# Editing a nanobody against an ABM domain-containing protein

The target, an ABM domain-containing protein from Hyphomicrobiales: MFIAMNRFKVVKGEEAAFETVWSSRKTRLDEMNGFIAFRLLKGPEKEDHTLYSSHTTWASKEDFTAWTKSDQFRESHRNAGQPRATPMYLGHPEFEGFETVLSEANPHLPRQAAE

The starting nanobody, numbered sequentially along its chain: QVQLVESGGGLVQAGGSLRLACIASGRTDSIVITAWFRQAPGKEREFVAAILGIGDSTYYGESVKGRFTISRDNAKNTVYLQMNRLKPEDTAVYFCAAATGIGFGLYSPSYYYFWGQGTQVTVSS

Co-folded model of the target and the binder:
Amino acid sequence: MFIAMNRFKVVKGEEAAFETVWSSRKTRLDEMNGFIAFRLLKGPEKEDHTLYSSHTTWASKEDFTAWTKSDQFRESHRNAGQPRATPMYLGHPEFEGFETVLSEANPHLPRQAAE
Amino acid sequence: QVQLVESGGGLVQAGGSLRLACIASGRTDSIVITAWFRQAPGKEREFVAAILGIGDSTYYGESVKGRFTISRDNAKNTVYLQMNRLKPEDTAVYFCAAATGIGFGLYSPSYYYFWGQGTQVTVSS
């Protein structure tokens, strides 16, 4: 299992607008082999920003890499909106990729409760 | 914290080839994507090519697809642009750019945080 994250330092006051951008986008991730789940995570609030992360879970790193070569990826990244004078986040997103090396689940919980 | 230096530009006749290099220094482990842009006089910066640090994923502008190849050598912290079958309309300043995330705007100059100073490519007829 591979986890890909992009972290964003969202400007205070822009949280709702930032969340709306993500909730309204068509990513076509559900068409990708090995795609498991997407989550937009709201993290700690800091002095000048609120930390967010996009979080995708993949069956394998190879499935993630295949997505980056796909037409779905190219389409969603080809038509980026025109730059705004004031972006919703400070600096630039930071990407981290993680391969799962240990996985444990509660055997007493239904799978849908763990989601 | 990341510095980019381009090399390999110059004067070449139409139909010829050049290889540009972009050498990264500093916090290079934070780079996730490296791209080439070009700017002709009086025009906006045009996306040329990009390569992801994860896997071998490459992306090309329509005007260079099939003629240009982007590649990387992680041991040298270097990204190359091989430019074949050059045309006079390829004449421009070529800029190397880098970013630390994968987002929706990788074809746009505003997506990239780190920039080189550029290298001139001139293709004579």

All structures and effects on binding described here were computed, not measured.

## I54V and Y59K

The variant carrying I54V and Y59K was predicted to be a severely compromised binder. In the starting design's CDR2 loop, I54 lay against target K61, F64 and F95, while Y59 hydrogen-bonded to the backbone of target T68 and rested on T68, F73 and R74. The variant could not be placed reliably on the target. Valine shortened one hydrophobic side chain and lysine put a positive charge near an arginine, so either edit could have been responsible. Neither was kept.

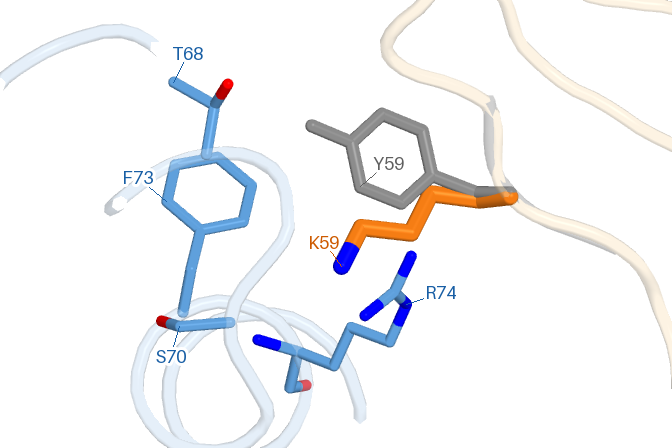
Y59K laid onto the earlier design's pose beside target T68, S70, F73 and R74, with the old side chain gray, the new one orange and target residues blue. These views use one predicted model apiece and draw its polar contacts as dashes; the discussion ignores those that don't recur across predictions.

## S57Y and Y59D

After S57Y and Y59D, the binder was expected to hold the target far more loosely than the starting design did. The small CDR2 residue S57 had hydrogen-bonded to target T68 and fitted against T68 and K69. No dependable binding arrangement emerged for the variant. Tyrosine may have crowded this helical surface, while aspartate could not supply the ring that had covered target F73. Both edits were dropped.

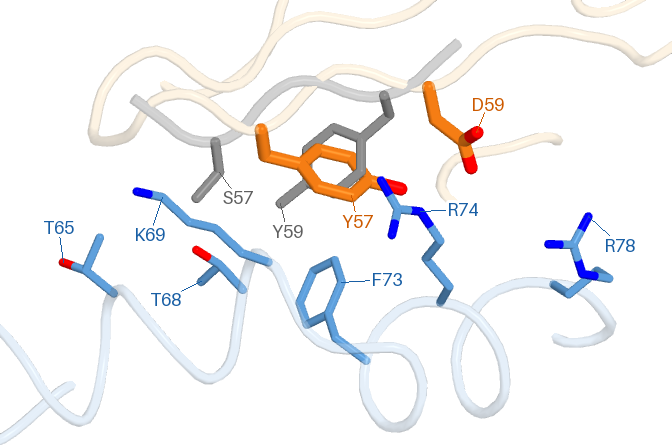
S57Y and Y59D with target T65, T68, K69, F73, R74 and R78.

## S57E and Y111L

Under S57E and Y111L, predicted affinity fell steeply, and the pair was discarded. The binder's position became uncertain. Because Y111 in CDR3 had only grazed target H92, the likelier cause was the replacement of serine and its short hydrogen bond to target T68 by a long, charged side chain, although the edits were not separated.

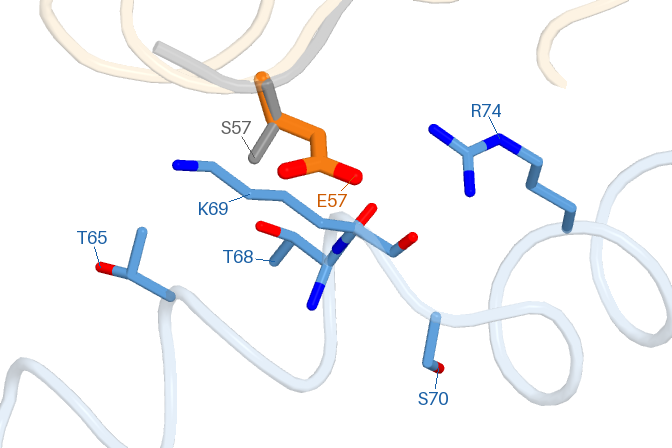
S57E laid onto the earlier design's pose, near target T65, T68, K69, S70 and R74.

## L106V and Y113W

In this binder, L106V with Y113W reduced computed binding and was not retained. Within CDR3, L106 had nestled against target F73 and H77, and Y113 against target H92. The new contacts could not be assigned with confidence. Valine may have been too short to reach both target rings, or tryptophan too broad for the place beside the histidine.

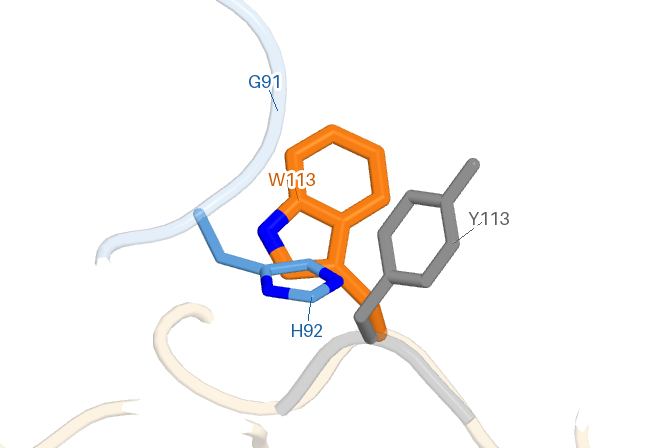
Y113W beside target G91 and H92.

## Y113F

Variant Y113F behaved in the predictions as a binder roughly equivalent to the starting design. Phenylalanine leaned on target H92 just as tyrosine had, suggesting that the ring made the useful contact and the hydroxyl added little at this stage. Tyrosine stayed.

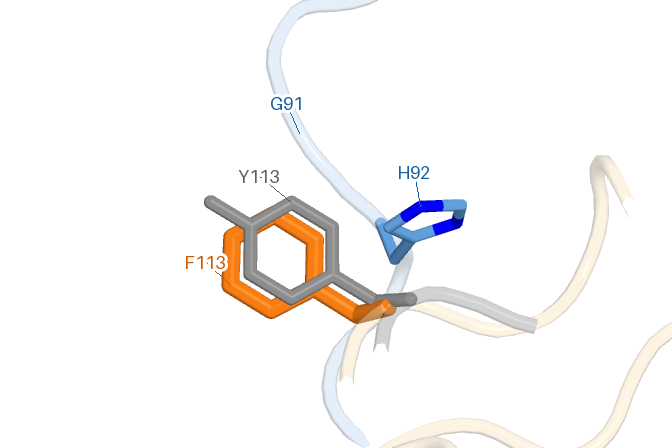
Y113F beside target G91 and H92.

## G105N

After G105N, the modelled binder held the target about as tightly as before. This CDR3 glycine had brushed target H77 and A80, whereas asparagine met target N79. The neighbouring binder residue F104 also exchanged its contact with target H77 for contacts with V21 and Y89. The rearrangement brought no evident advantage and was not carried forward.

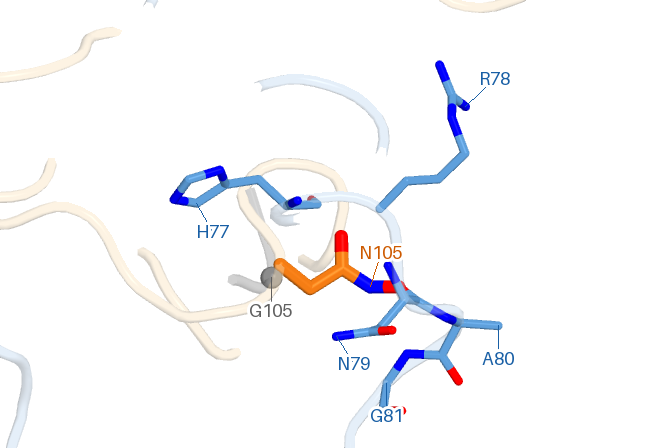
G105N with target H77, R78, N79, A80 and G81.

## D56P and G105R

Under D56P and G105R, computed affinity dropped sharply, so the starting design remained in place. Binder D56 had made no lasting target contact and G105 only marginal ones, so lost contacts did not explain the result, and the variant's placement was unreliable. Proline might have distorted CDR2, or arginine might have been difficult to accommodate near target H77 and A80.

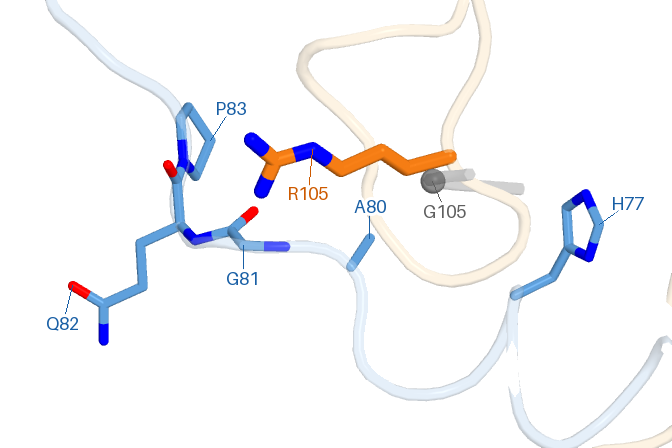
G105R laid onto the earlier design's pose, near target H77, A80, G81, Q82 and P83.

## S57W and I102L

Together, S57W and I102L greatly reduced predicted binding and were set aside. Binder I102 had pressed against target F73 and F95 while its backbone hydrogen-bonded to target N6. Leucine preserved the hydrophobic character but moved the branch point, and tryptophan put a large ring system where serine had fitted against target T68. With no trustworthy complex to inspect, either change of shape remained a plausible cause.

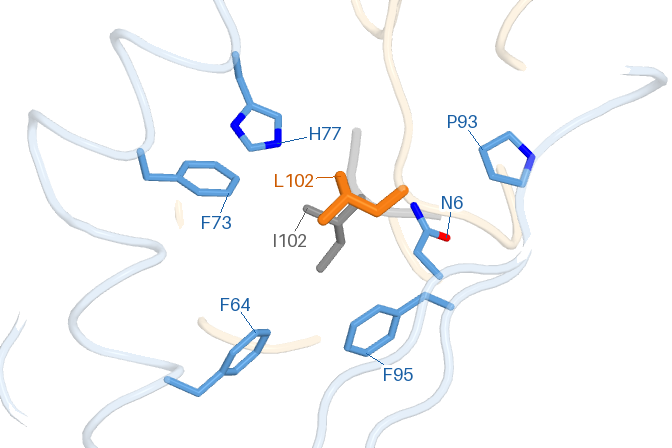
I102L among target N6, F64, F73, H77, P93 and F95.

## T100D and G101D

The variant with T100D and G101D was modelled as a much weaker binder and went no further. These CDR3 positions had paired with the edge of a target strand, backbone to backbone: T100 with target F95, and G101 with target P93. The variant had no well-defined position. Two carboxylates near target E94 may have brought charge repulsion, along with the cost of stripping water from them.

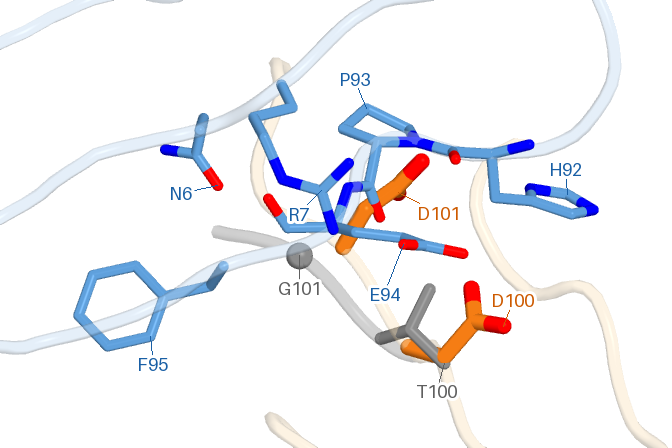
T100D and G101D laid onto the earlier design's pose, near target N6, R7, H92, P93, E94 and F95.

## T58A

After T58A, the binder was predicted to grip the target about as firmly as the starting design. T58 in CDR2 had hydrogen-bonded to target R74 through its backbone, whereas alanine made no persistent contact. Apparently neither that bond nor the threonine side chain contributed much. The edit was not adopted.

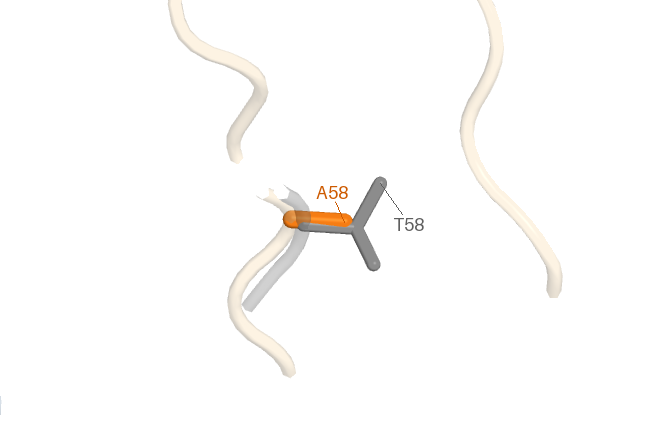
T58A, with no target residue close enough to be drawn.

## T100N and G101W

Under T100N and G101W, predicted affinity went up. N100 preserved the backbone pairing with target F95, although both positions lost their hydrogen bonds to target P93. In exchange, W101 spread across target N6, F8, P93 and E94. Binder I102 also gained contact with target F64, and binder F104 with target A80.

The indole probably filled space that glycine had left empty, though its contribution was not isolated from the asparagine's. With both edits, this variant became the best design so far.

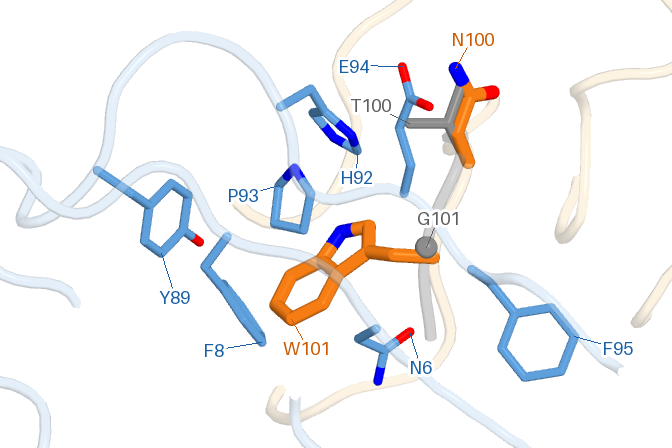
G101W and T100N with target N6, F8, Y89, H92, P93, E94 and F95.

## Y107L

In this binder, Y107L reduced modelled binding relative to the best design so far. The CDR3 tyrosine had spanned target H77 and R78, but leucine reached only H77. Elsewhere, binder N100 gained a hydrogen bond to target H92, and binder F104 traded target A80 for W67. These shifts apparently did not make up for the broad ring, and tyrosine was retained.

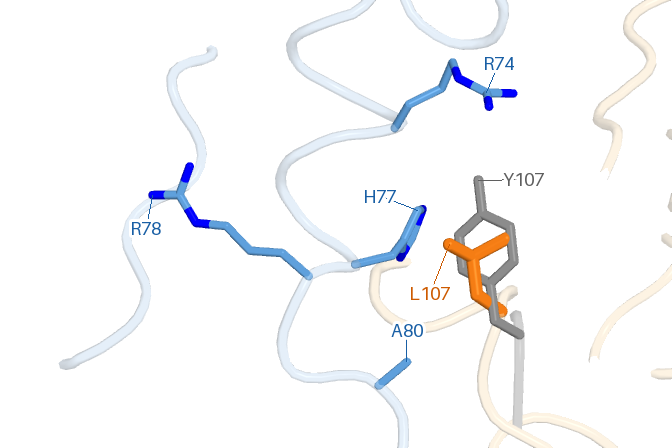
Y107L with target R74, H77, R78 and A80.

## F104P and Y111I

The variant bearing F104P and Y111I was computed to bind about as well as the best design so far. F104 had lain against target W22, R25 and A80, whereas proline only skimmed H77, N79 and A80. I111 lost the tyrosine's faint contact with target H92. Binder I102 also lost its bond to target N6 and its contacts with F64 and F95, while binder L106 gained a backbone hydrogen bond to target H77.

That bond or a stiffer loop may have compensated, but the contacts did not fully explain the tolerance. Neither edit was kept.

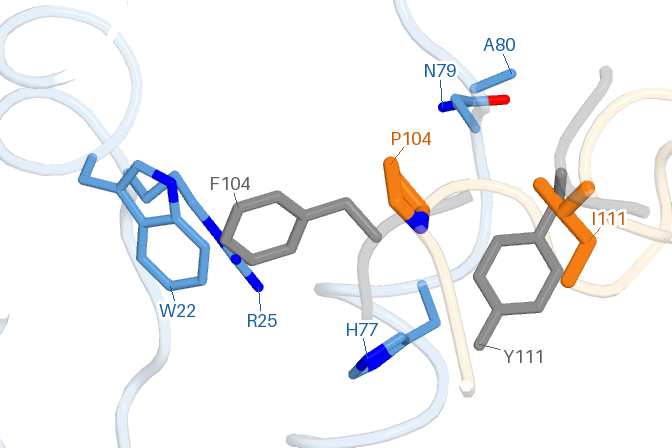
F104P and Y111I with target W22, R25, H77, N79 and A80.

## S57Y and Y113W

After S57Y and Y113W, the predicted hold on the target was far looser than that of the best design so far. Larger aromatic groups replaced the serine bonded to target T68 and the tyrosine resting on target H92, and no reliable complex resulted. Each edit had already appeared in a weakened pair, which was consistent with crowding but did not locate it. Both were discarded.

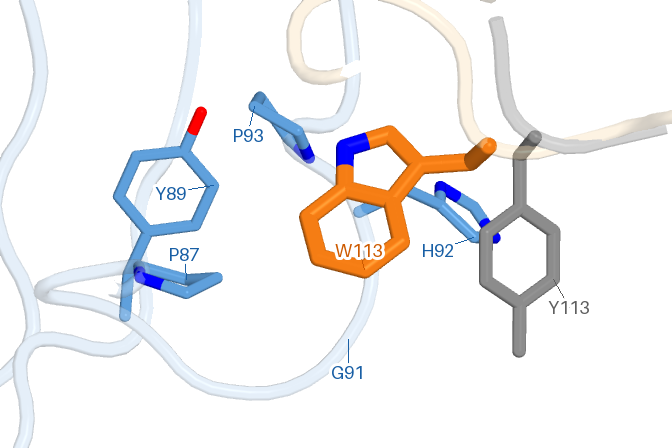
Y113W with target P87, Y89, G91, H92 and P93.

## T34M and S108F

Under T34M and S108F, computed affinity rose. In CDR3, S108 had scarcely reached target P83, whereas phenylalanine settled against target G81, where the lack of a side chain can let a ring approach the backbone. Binder W101 lost its contact with target E94.

Position 34 in CDR1 made no stable target contact before or after. The new ring was therefore the more visible explanation, although an indirect effect of methionine remained possible. Both edits joined the best design so far.

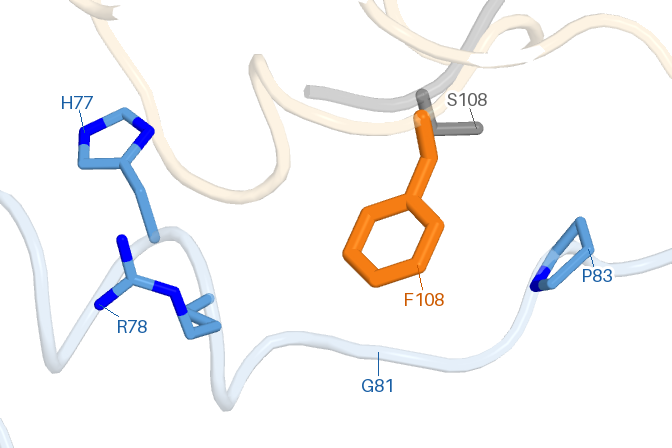
S108F with target H77, R78, G81 and P83.

## S110R

In this binder, S110R boosted predicted binding and was carried forward. Serine at this CDR3 position had touched only target P83. Arginine extended along target Q82, P83 and A85, hydrogen-bonded to the backbone of P83, and used its own backbone to bond with Q82. Its advantage probably came from reach and hydrogen bonding along the loop, since no acidic partner appeared among its contacts.

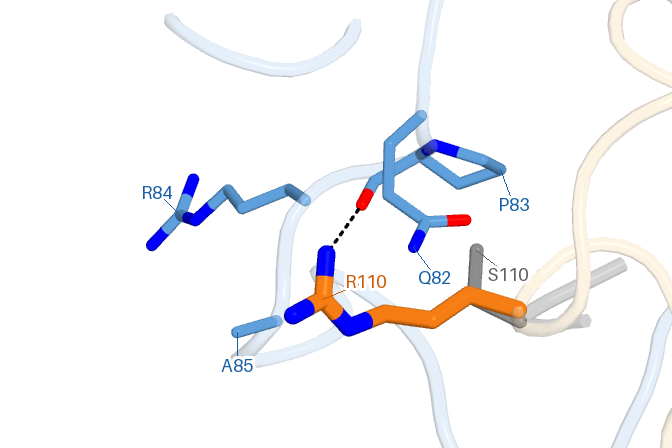
S110R with target Q82, P83, R84 and A85.

## L106W and Y107W

The variant with L106W and Y107W was predicted to be a far poorer binder than the best design so far. L106 had fitted against target F73 and H77, with a backbone hydrogen bond to H77, and Y107 had covered target H77 and R78. The variant's binding geometry was unresolved. Two adjacent tryptophans may have been too bulky for this helix face, and neither was retained.

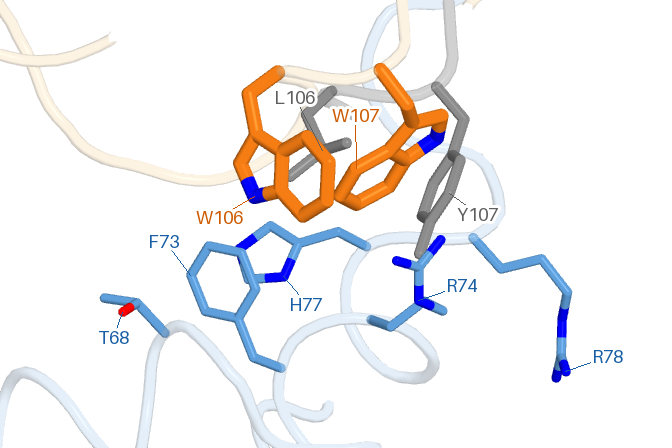
Y107W and L106W with target T68, F73, R74, H77 and R78.

## S57T and F108L

After S57T and F108L, the binder was expected to hold on much more loosely than the best design so far. Threonine kept the hydrogen bond to target T68 and the contact with K69, but no longer packed against T68. F108 had by now covered target R78, G81 and Q82, whereas leucine hardly reached G81.

Binder G55 also lost its backbone bond to target K69, and binder R110 lost both its bond and its packing with target Q82. Two modest substitutions thus seemed to loosen two separate patches, in unknown proportions. Both were dropped.

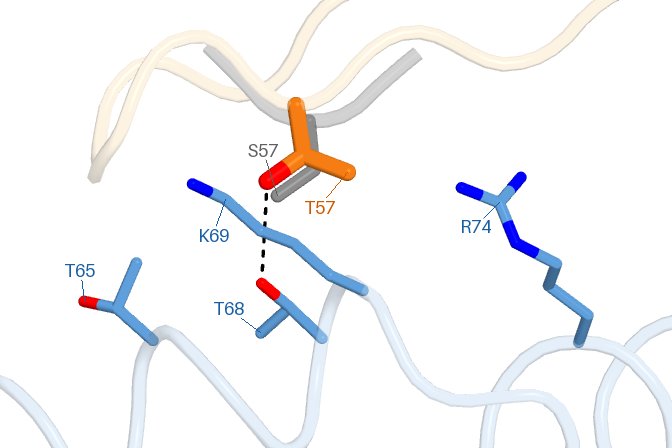
S57T with target T65, T68, K69 and R74.

## The final design and the target's preferences

The best design overall carried T34M, T100N, G101W, S108F and S110R. It was predicted to bind far better than the starting nanobody, with a confidently modelled interface.

Its sequence: QVQLVESGGGLVQAGGSLRLACIASGRTDSIVIMAWFRQAPGKEREFVAAILGIGDSTYYGESVKGRFTISRDNAKNTVYLQMNRLKPEDTAVYFCAAANWIGFGLYFPRYYYFWGQGTQVTVSS

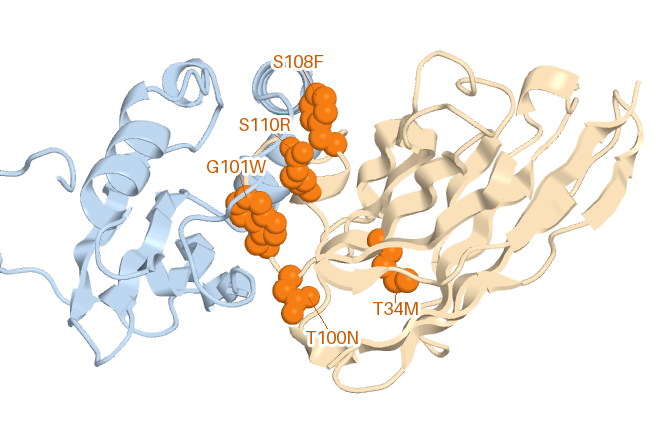
The whole final complex, with the target pale blue, the binder pale orange and the side chains that differ from the start as orange spheres.

The predictions favored a binder whose CDR3 covered several adjoining surfaces. At the target's strands, they favored backbone pairing between binder position 100 and target F95, a large aromatic at 101 against target N6, F8 and P93, and hydrophobic I102 among target F64, F73 and F95. At the helix bearing target H77 and R78, they favored binder L106 and the ring of Y107. Along the target loop from G81 to A85, they favored an aromatic at binder position 108 and a long hydrogen-bond donor, arginine, at 110. In CDR2, the preferred designs kept small, polar S57 between hydrophobic I54 and aromatic Y59.

Binder T58A, G105N, Y113F and the F104P and Y111I pair made little predicted difference. The changes to avoid were extra bulk at 57, charge at 59, acids at 100 and 101, leucine in place of the rings at 107 or 108, and tryptophan at 106, 107 or 113. Apart from Y107L, these cautions came from paired edits, so they applied less certainly to any single position.